# A minibinder against an AraC family regulator from Anaerolineae

The surface this binder covers is a largely nonpolar patch of helix, strand and loop, with acidic side chains along one edge. It belongs to an AraC family transcriptional regulator from Anaerolineae, and the sequence used may be just one domain of that protein.

Target sequence: MFPCEIKHFPARPTLSIRFRAPAQDLSKHFGRAYTTILNYVEELGGSCAGPAFAIYHNLDMQNMDIEAGFPVAHPLPPRSEIRAGEIAGGTFAVCHYTGPYDQLAPAYDALSQFAVKQGYQPGNIAYEWYLNGPETPVEELKTDISFPVTRLVTEKA

The starting design is a helical minibinder of 65 residues: NKERLGHYSAFISMALAFGMPKEAEKLFEEFVEVFDEAVEEGEDVKKVKKFLEKLQKRVEEALRQ

Co-folded model of the target and the binder:
């Protein structure tokens, strides 16, 4: 059973690093990106406003296009490879997943079916939110997955 | 190989959710290659095999639409 819900979020300012990598190199690239961003935020005397996130901009496992980042409480300036951006506000279908990574595929399936059942169409982008650290036992890892969604065409806008 | 199978499975599910059946088919073909490699190395893949068969049917149905 995968707990799913529809949530509404404001626009959220971010700092992120966008990179290309094959799937086997991901942990190295994620580690470097998150460390770089956290060091910059600390240098500015601040802290992040939420958990680390990843955006998968394509579905090519041999040349993945990934944006790794953190939300911040207010816009901060870019530096070097760190981009200043935002996660657009709107309606999202969210699934709260607990467990190892190899169980995420059924969670994505459940989330998409839930969104349609609730009268929404998923967008073409997915977010993963890593709620606890990598030292966490795999059975206790907490990952939120989310899609931006829009009302299905059959309902009035 | 367990991590790779997980990533492929998740991306196939994403492609299907986004209405991208040709991308799902490409990912599934790559997933089968990784699955075959895991079998040759003697890994226990029984749960993954059943999930693979489910994904195959979903990809085939999506391609017909």
């Amino acid at each position: 059973m995968f707990p799913c819900e529809i949530k509404h979020f404001p626009a959220r300012p971010t700092l992120s690093i966008r990179f290309r990598a094959p799937a086997q190199d991901l942990s190295k690239h994620f580690g470097r990106a998150y460390t770089t961003i956290l060091n910059y935020v600390e240098e500015l005397g601040g802290s992040c406003a939420g958990p680390a996130f990843a955006i998968y901009h394509n579905l090519d496992m041999q040349n993945m296009d990934i944006e790794a980042g953190f939300p911040v409480a207010h816009p901060l300036p870019p530096r070097s490879e760190i981009r200043a951006g935002e996660i657009a506000g709107g309606t999202f279908a969210v699934c709260h997943y607990t467990g190892p990574y190899d169980q995420l595929a059924p969670a994505y399936d459940a989330l998409s079916q839930f969104a349609v059942k609730q009268g929404y169409q998923p967008g073409n982008i997915a977010y993963e939110w890593y709620l606890n650290g990598p030292e966490t036992p795999v059975e206790e890892l907490k990952t939120d997955i989310s899609f931006p969604v829009t009302r299905l065409v059959t309902e009035k806008a | 190989n367990k991590e790779r199978l997980g990533h492929y499975s998740a991306f196939i599910s994403m492609a299907l959710a986004f209405g991208m059946p040709k991308e799902a088919e490409k990912l599934f073909e790559e997933f089968v290659e990784v699955f075959d490699e895991a079998v040759e190395e003697g890994e226990d893949v029984k749960k993954v095999k059943k999930f693979l068969e489910k994904l195959q049917k979903r990809v085939e149905e999506a391609l017909r639409q």

All structures and changes in binding described here come from computation, and none has been measured at the bench.

The binder's first helix makes most of the starting contacts. Its His7, Tyr8 and Phe11 gather around target Met61, Met14 lies between target Leu59 and Tyr108, and Ala17 and Phe18 reach target Phe147. From the third helix, Phe51 rests on target Ala105 and Arg58 forms a salt bridge with target Asp109.

Each step makes substitutions in the running best, initially the starting design, and is compared with it.

## Step 1: L27M+F51R

L27M+F51R leaves predicted binding about the same. In the binder's second helix, Met27 packs against target Met61, whereas Leu27 touched Leu59. In the third, Arg51 keeps the phenylalanine's contact with target Ala105 and adds a salt bridge to Asp109.

Binder Ala10 and Phe18 gain contacts, but His7 leaves target Met61 and Ser13 loses its hydrogen bond to the target backbone. Gains and losses may cancel. Neither substitution is kept.

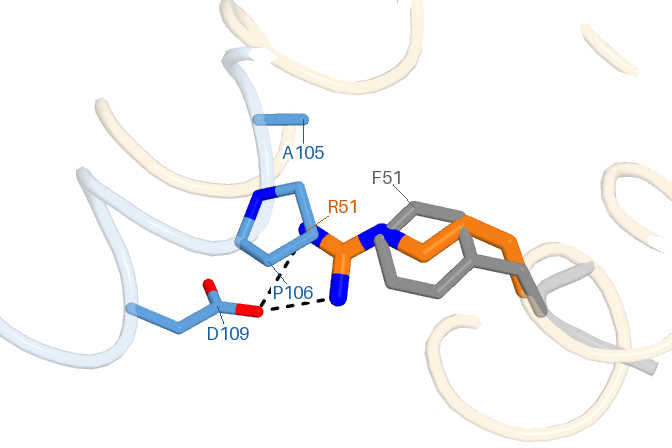
F51R near target Ala105, Pro106 and Asp109, with the old side chain in gray, the new one in orange and target residues in blue. Only one of the repeated predictions is pictured each time, with dashes for its possible hydrogen bonds; a bond that most other predictions lack is treated as absent in the text.

## Step 2: F51W

With F51W, computed binding is essentially unchanged. The larger ring extends from target Ala105 onto Pro106, while binder Lys2 loses its salt bridge to target Asp102, and His7 and Leu27 lose their packing. Covering more surface locally need not improve the whole interface, and Phe51 stays.

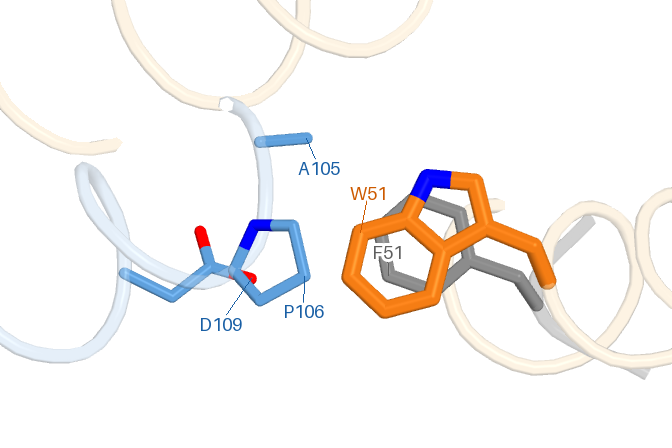
F51W beside target Ala105, Pro106 and Asp109.

## Step 3: M20F+E30D

M20F+E30D is predicted to weaken binding. Before the change, Met20 in a binder loop packs against target Leu59, and Glu30 in the second helix only grazes target Met61 and Gln62. The variant cannot be placed on the target with confidence, so its contacts are unknown. A rigid ring may fit poorly where methionine could bend, or aspartate may destabilize the helix. The two effects cannot be separated, and both substitutions are dropped.

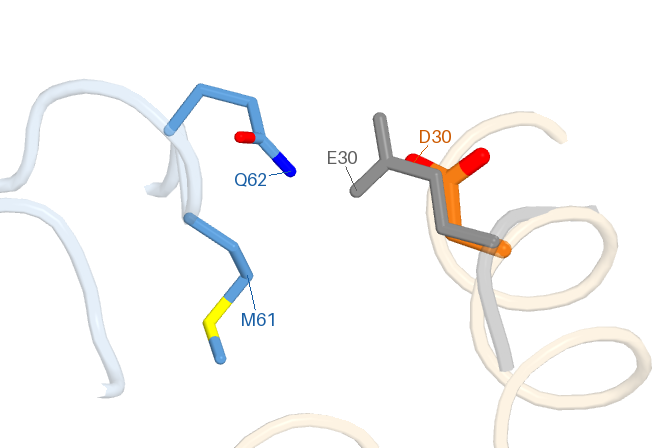
E30D with target Met61 and Gln62.

## Step 4: F51Q

F51Q makes no real difference to predicted binding. Glutamine gives up the ring's packing on target Ala105 and merely brushes it, along with Asp102 and Gln103. This suggests that the phenylalanine contributes little here. The starting design remains the running best.

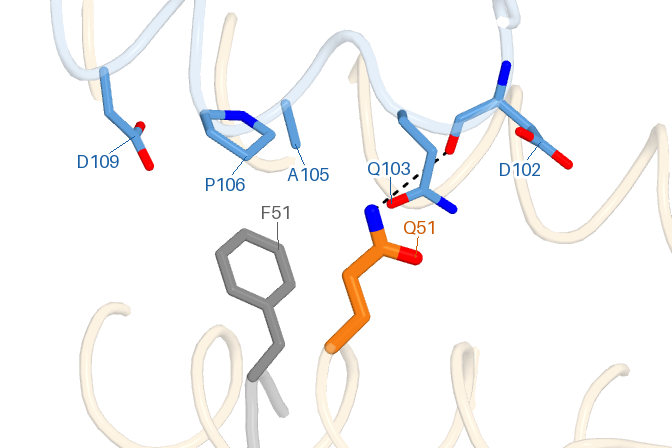
F51Q near target Asp102, Gln103, Ala105, Pro106 and Asp109.

## Step 5: S13E

Computed binding goes up with S13E. Ser13, in the binder's first helix, hydrogen-bonds to target Asp109 and the backbone of Ala105. Glutamate replaces those bonds with packing against both residues, and binder Lys2 loses its salt bridge to target Asp102.

The new side chain also puts a negative charge close to Asp109, which would normally be unfavorable. Its extra packing and greater helix propensity may compensate, but the contacts alone do not explain the gain. S13E joins the running best.

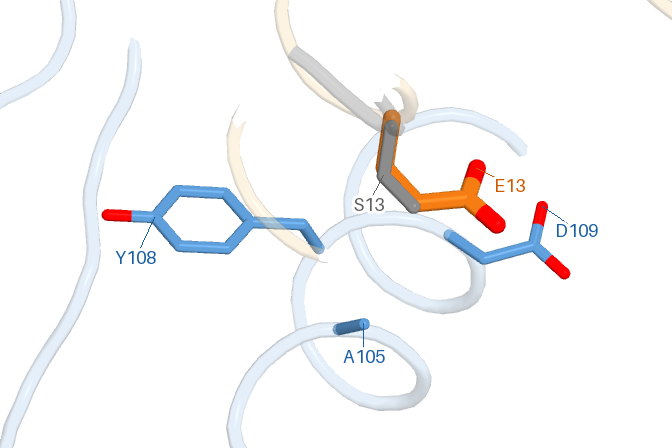
S13E beside target Ala105, Tyr108 and Asp109.

## Step 6: R58Y

R58Y lowers computed binding. The binder's arginine forms a salt bridge with target Asp109, whereas the neutral tyrosine makes only glancing contact with Asp109 and Gln113. Binder Lys54, one helical turn away, picks up a bridge to Asp109, apparently without making up the loss. A positive charge at position 58 seems useful, perhaps especially with Glu13 also near that aspartate. Arg58 is retained.

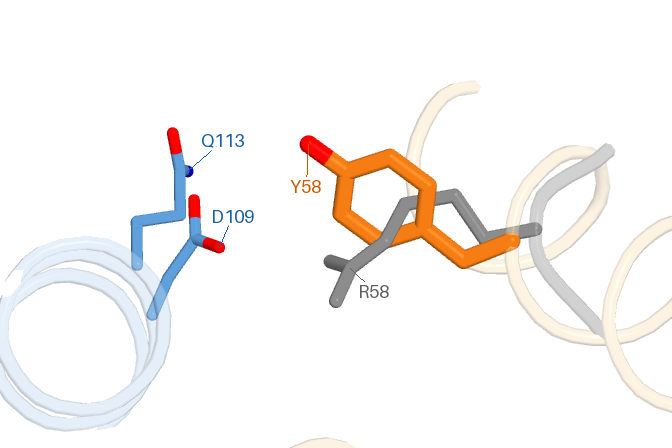
R58Y with target Asp109 and Gln113.

## Step 7: A17H

A17H is predicted to weaken binding sharply. Ala17, late in the binder's first helix, packs its methyl group against target Phe147. With histidine there, no reliable bound arrangement emerges. A plausible inference is that the helix lies too close to the target to admit a ring. The substitution is discarded.

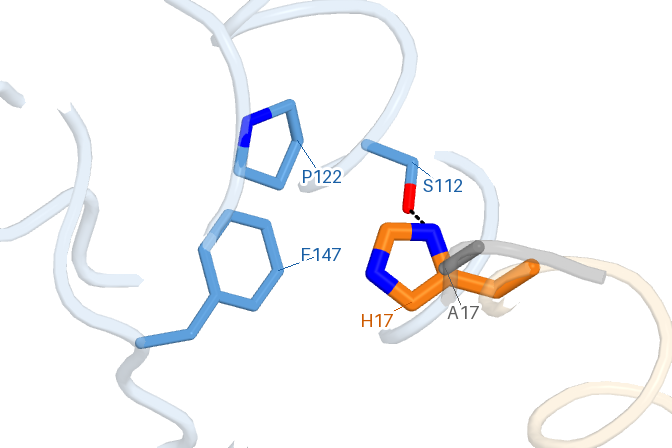
A17H near target Ser112, Pro122 and Phe147.

## Step 8: K2N+F18Y

Computed binding falls steeply with K2N+F18Y. In the running best, binder Lys2 only skims target Asp102 and Gln103, while Phe18 packs along target Gly123, Asn124, Ile125 and Ala126 and against Phe147. The variant's placement is too uncertain to read new contacts. Phe18's extensive packing makes it the likelier source of trouble, though a paired change cannot establish that. Neither substitution is carried forward.

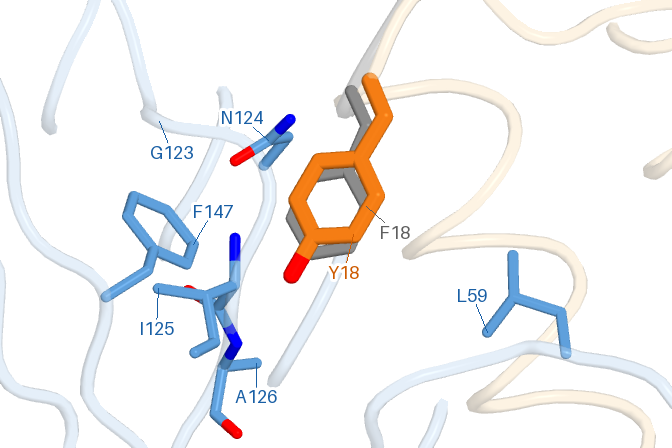
F18Y among target Leu59, Gly123, Asn124, Ile125, Ala126 and Phe147.

## Step 9: E13R

E13R is predicted to weaken binding. Arginine turns the like-charge encounter with target Asp109 into a salt bridge, keeps the packing on Ala105 and Asp109, and reaches Pro106.

Further along the helix, however, binder Met14 loses target Ala126 and Ala17 loses target Phe147. Accommodating the long side chain may shift the helix away from these nonpolar partners, at a cost the salt bridge does not repay. Glu13 stays.

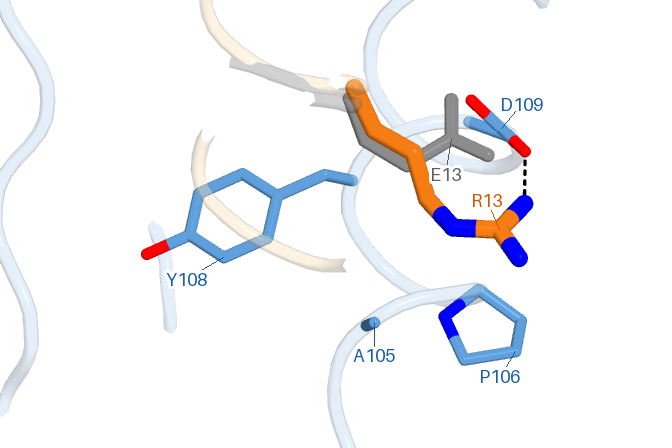
E13R beside target Ala105, Pro106, Tyr108 and Asp109.

## Step 10: H7M+R58K

H7M+R58K is predicted to strengthen binding. In the running best, binder His7 makes only marginal contact with target Ala23 and Met61. Methionine packs against target Leu26, Met61 and Met64, a greasy cluster well suited to a flexible, nonpolar side chain. Binder Lys58 preserves the arginine's salt bridge with target Asp109.

The new packing is the more visible change, but neither substitution is tested alone. Both enter the running best.

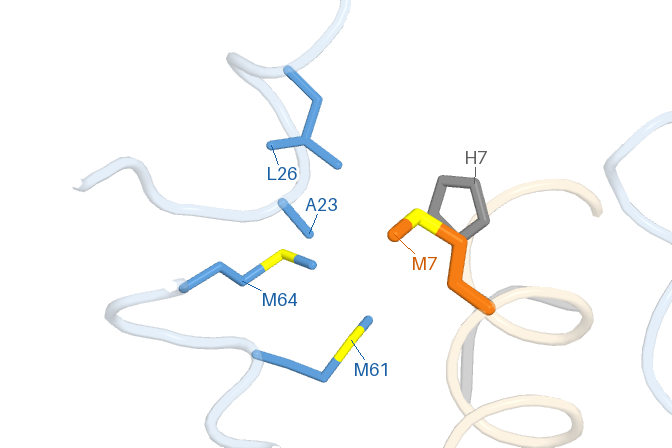
H7M with target Ala23, Leu26, Met61 and Met64.

## Step 11: F51Y

F51Y raises computed binding. Tyrosine packs on target Pro106 as well as Ala105, and neighboring binder Lys54 gains a salt bridge to target Asp109.

Tryptophan also reached Pro106 without a net benefit, so that contact is unlikely to be the whole explanation. Tyrosine may cover it while leaving the rest of the interface better seated, although the earlier variants were made in a different background. F51Y is carried forward.

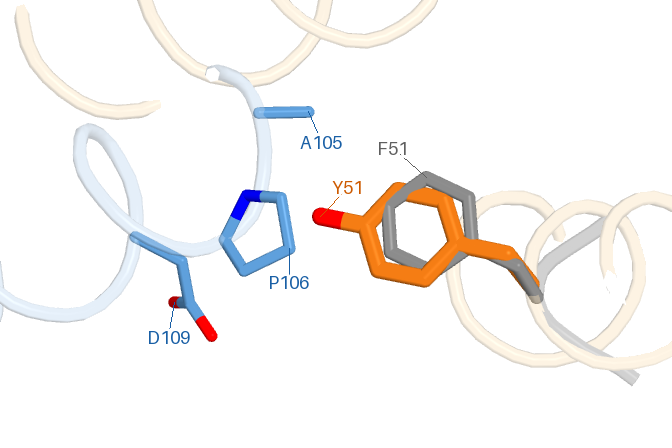
F51Y beside target Ala105, Pro106 and Asp109.

## Step 12: F18Y

On its own, F18Y is predicted to weaken binding greatly. Binder Phe18 now touches target Leu59 as well as Phe147 and the stretch from Gly123 to Ala126. Tyrosine gains a hydrogen bond to the backbone of Ala126, but loses Leu59, Gly123 and Phe147.

The added hydroxyl seems to displace the ring from a snug site, and the hydrogen bond is poor compensation. This substitution could therefore account for the drop in step 8. Phe18 remains.

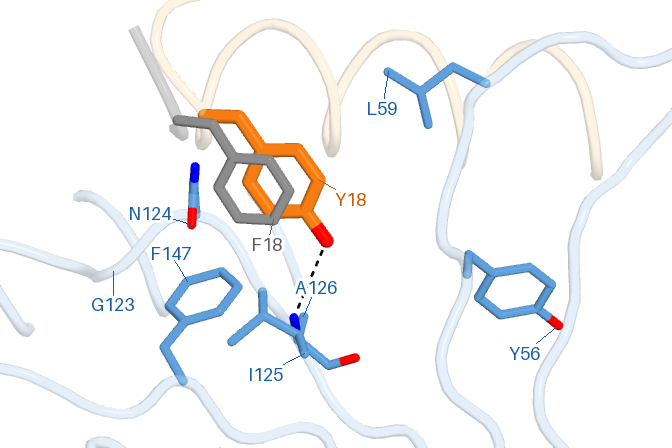
F18Y surrounded by target Tyr56, Leu59, Gly123, Asn124, Ile125, Ala126 and Phe147.

## Step 13: Y8R

Y8R brings a large drop in computed binding. Both tyrosine and arginine at this position in the binder's first helix pack against target Met61, so the contacts do not explain the result. An aromatic face may suit methionine better than a charged chain does, or the tyrosine may support the binder's own fold. Tyr8 is kept.

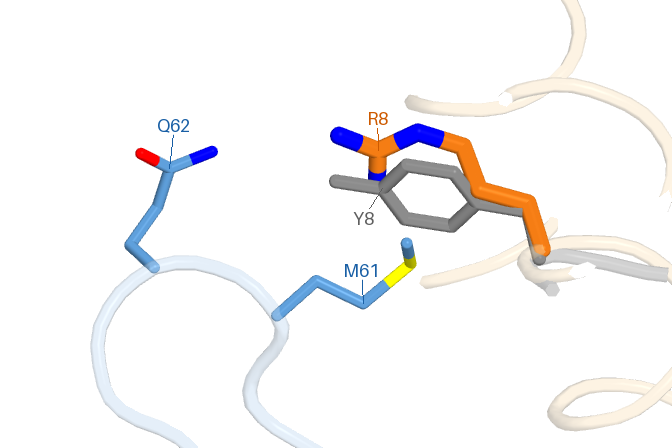
Y8R near target Met61 and Gln62.

## Step 14: S9M+A10S

Computed binding goes up with S9M+A10S. Binder position 9 remains peripheral: serine brushes target Ala105, and methionine brushes Ala105 and Asp102. Binder Ala10 packs on target Ala105 and Tyr108. Serine keeps the Tyr108 contact and forms a hydrogen bond to the Ala105 backbone.

A small hydroxyl group can plausibly make that bond without pushing the helices apart, while methionine may stabilize the binder's helix. Credit belongs to the pair, which joins the running best.

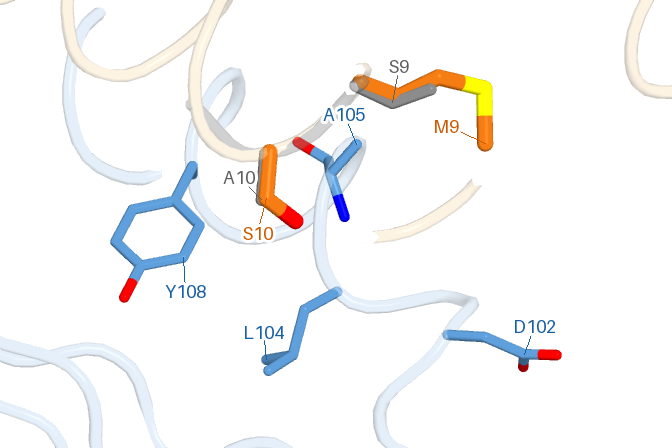
A10S and S9M with target Asp102, Leu104, Ala105 and Tyr108.

## Step 15: A17E

A17E is predicted to weaken binding severely. Glutamate still touches target Phe147, adds packing on Ser112 and Pro122, and hydrogen-bonds to Ser112. Around it, binder Met14 loses target Ala126, and Phe18 loses target Leu59 and Phe147.

Together with the histidine result, this suggests that position 17 has little room, and that a larger side chain pries its neighbors off the target. Partly burying a charge may add to the cost. Ala17 stays.

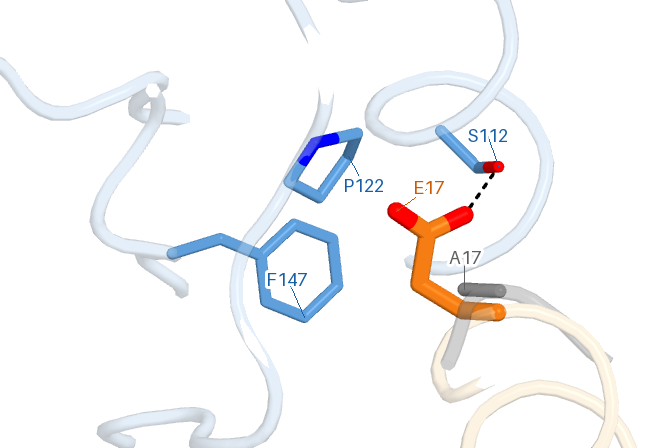
A17E beside target Ser112, Pro122 and Phe147.

## Step 16: M9G+M14L

With M9G+M14L, computed binding goes down. Binder Gly9 only grazes target Ala105, and Leu14 keeps methionine's target partners, Leu59, Tyr108 and Ala126. Although binder Ser10 gains packing on target Ala105, Ala17 loses target Phe147, Phe18 loses Leu59 and Tyr51 loses Pro106.

Glycine may loosen the helix, or branched leucine may seat it differently. Either could be responsible, and neither is kept.

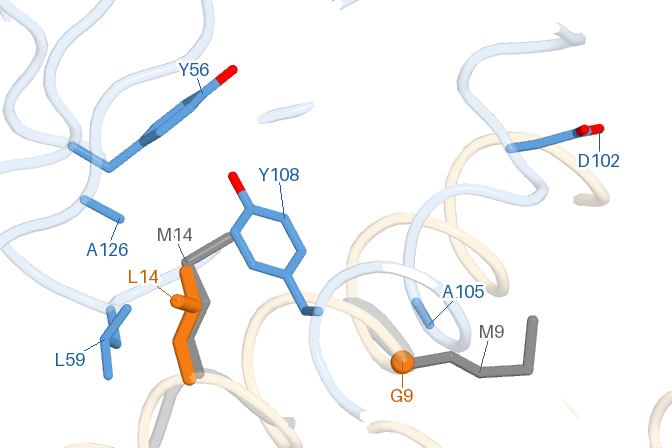
M14L and M9G near target Tyr56, Leu59, Asp102, Ala105, Tyr108 and Ala126.

## The resulting design

The best design overall is the one from step 14, carrying H7M+S9M+A10S+S13E+F51Y+R58K. It is predicted to bind much more strongly than the starting design, and its interface is modelled with confidence.

Final sequence: NKERLGMYMSFIEMALAFGMPKEAEKLFEEFVEVFDEAVEEGEDVKKVKKYLEKLQKKVEEALRQ

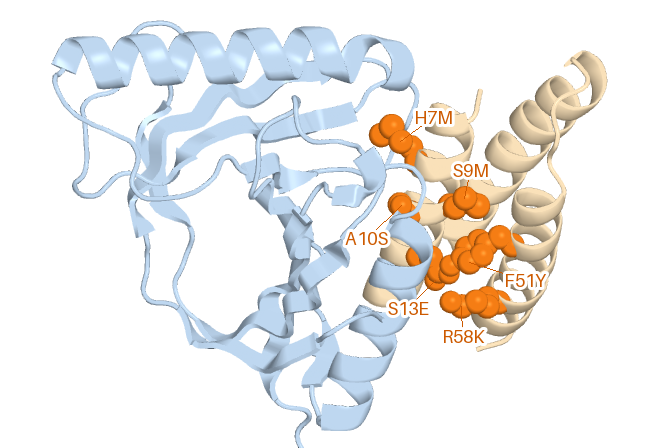
The whole final complex, with the target in pale blue, the binder in pale orange and side chains that differ from the start as orange spheres.

## What this target wants from a binder

The predictions favor a first helix that lays nonpolar side chains closely along the target. Binder Met7, Tyr8 and Phe11 surround target Met61, with Met7 also reaching Leu26 and Phe11 reaching Tyr56, though Phe11 itself is never varied. Met14 spans target Leu59, Tyr108 and Ala126. Near target Phe147, the preference is for a small alanine at binder position 17 and an unmodified phenyl ring at 18.

Along the target helix bearing Ala105 and Asp109, the favored binder has a hydrogen-bonding serine at 10, glutamate at 13, tyrosine at 51 and positive charges at 54 and 58. Met7, Met9, Ser10 and Lys58 arrive in pairs, so their individual worth is less certain.

The predictions argue against larger residues at binder position 17, a hydroxyl on the ring at 18, arginine at 8 or 13, and trading the charge at 58 for tyrosine. Above all, they disfavor gaining a hydrogen bond or salt bridge at the expense of the packing made by binder residues 14, 17 and 18.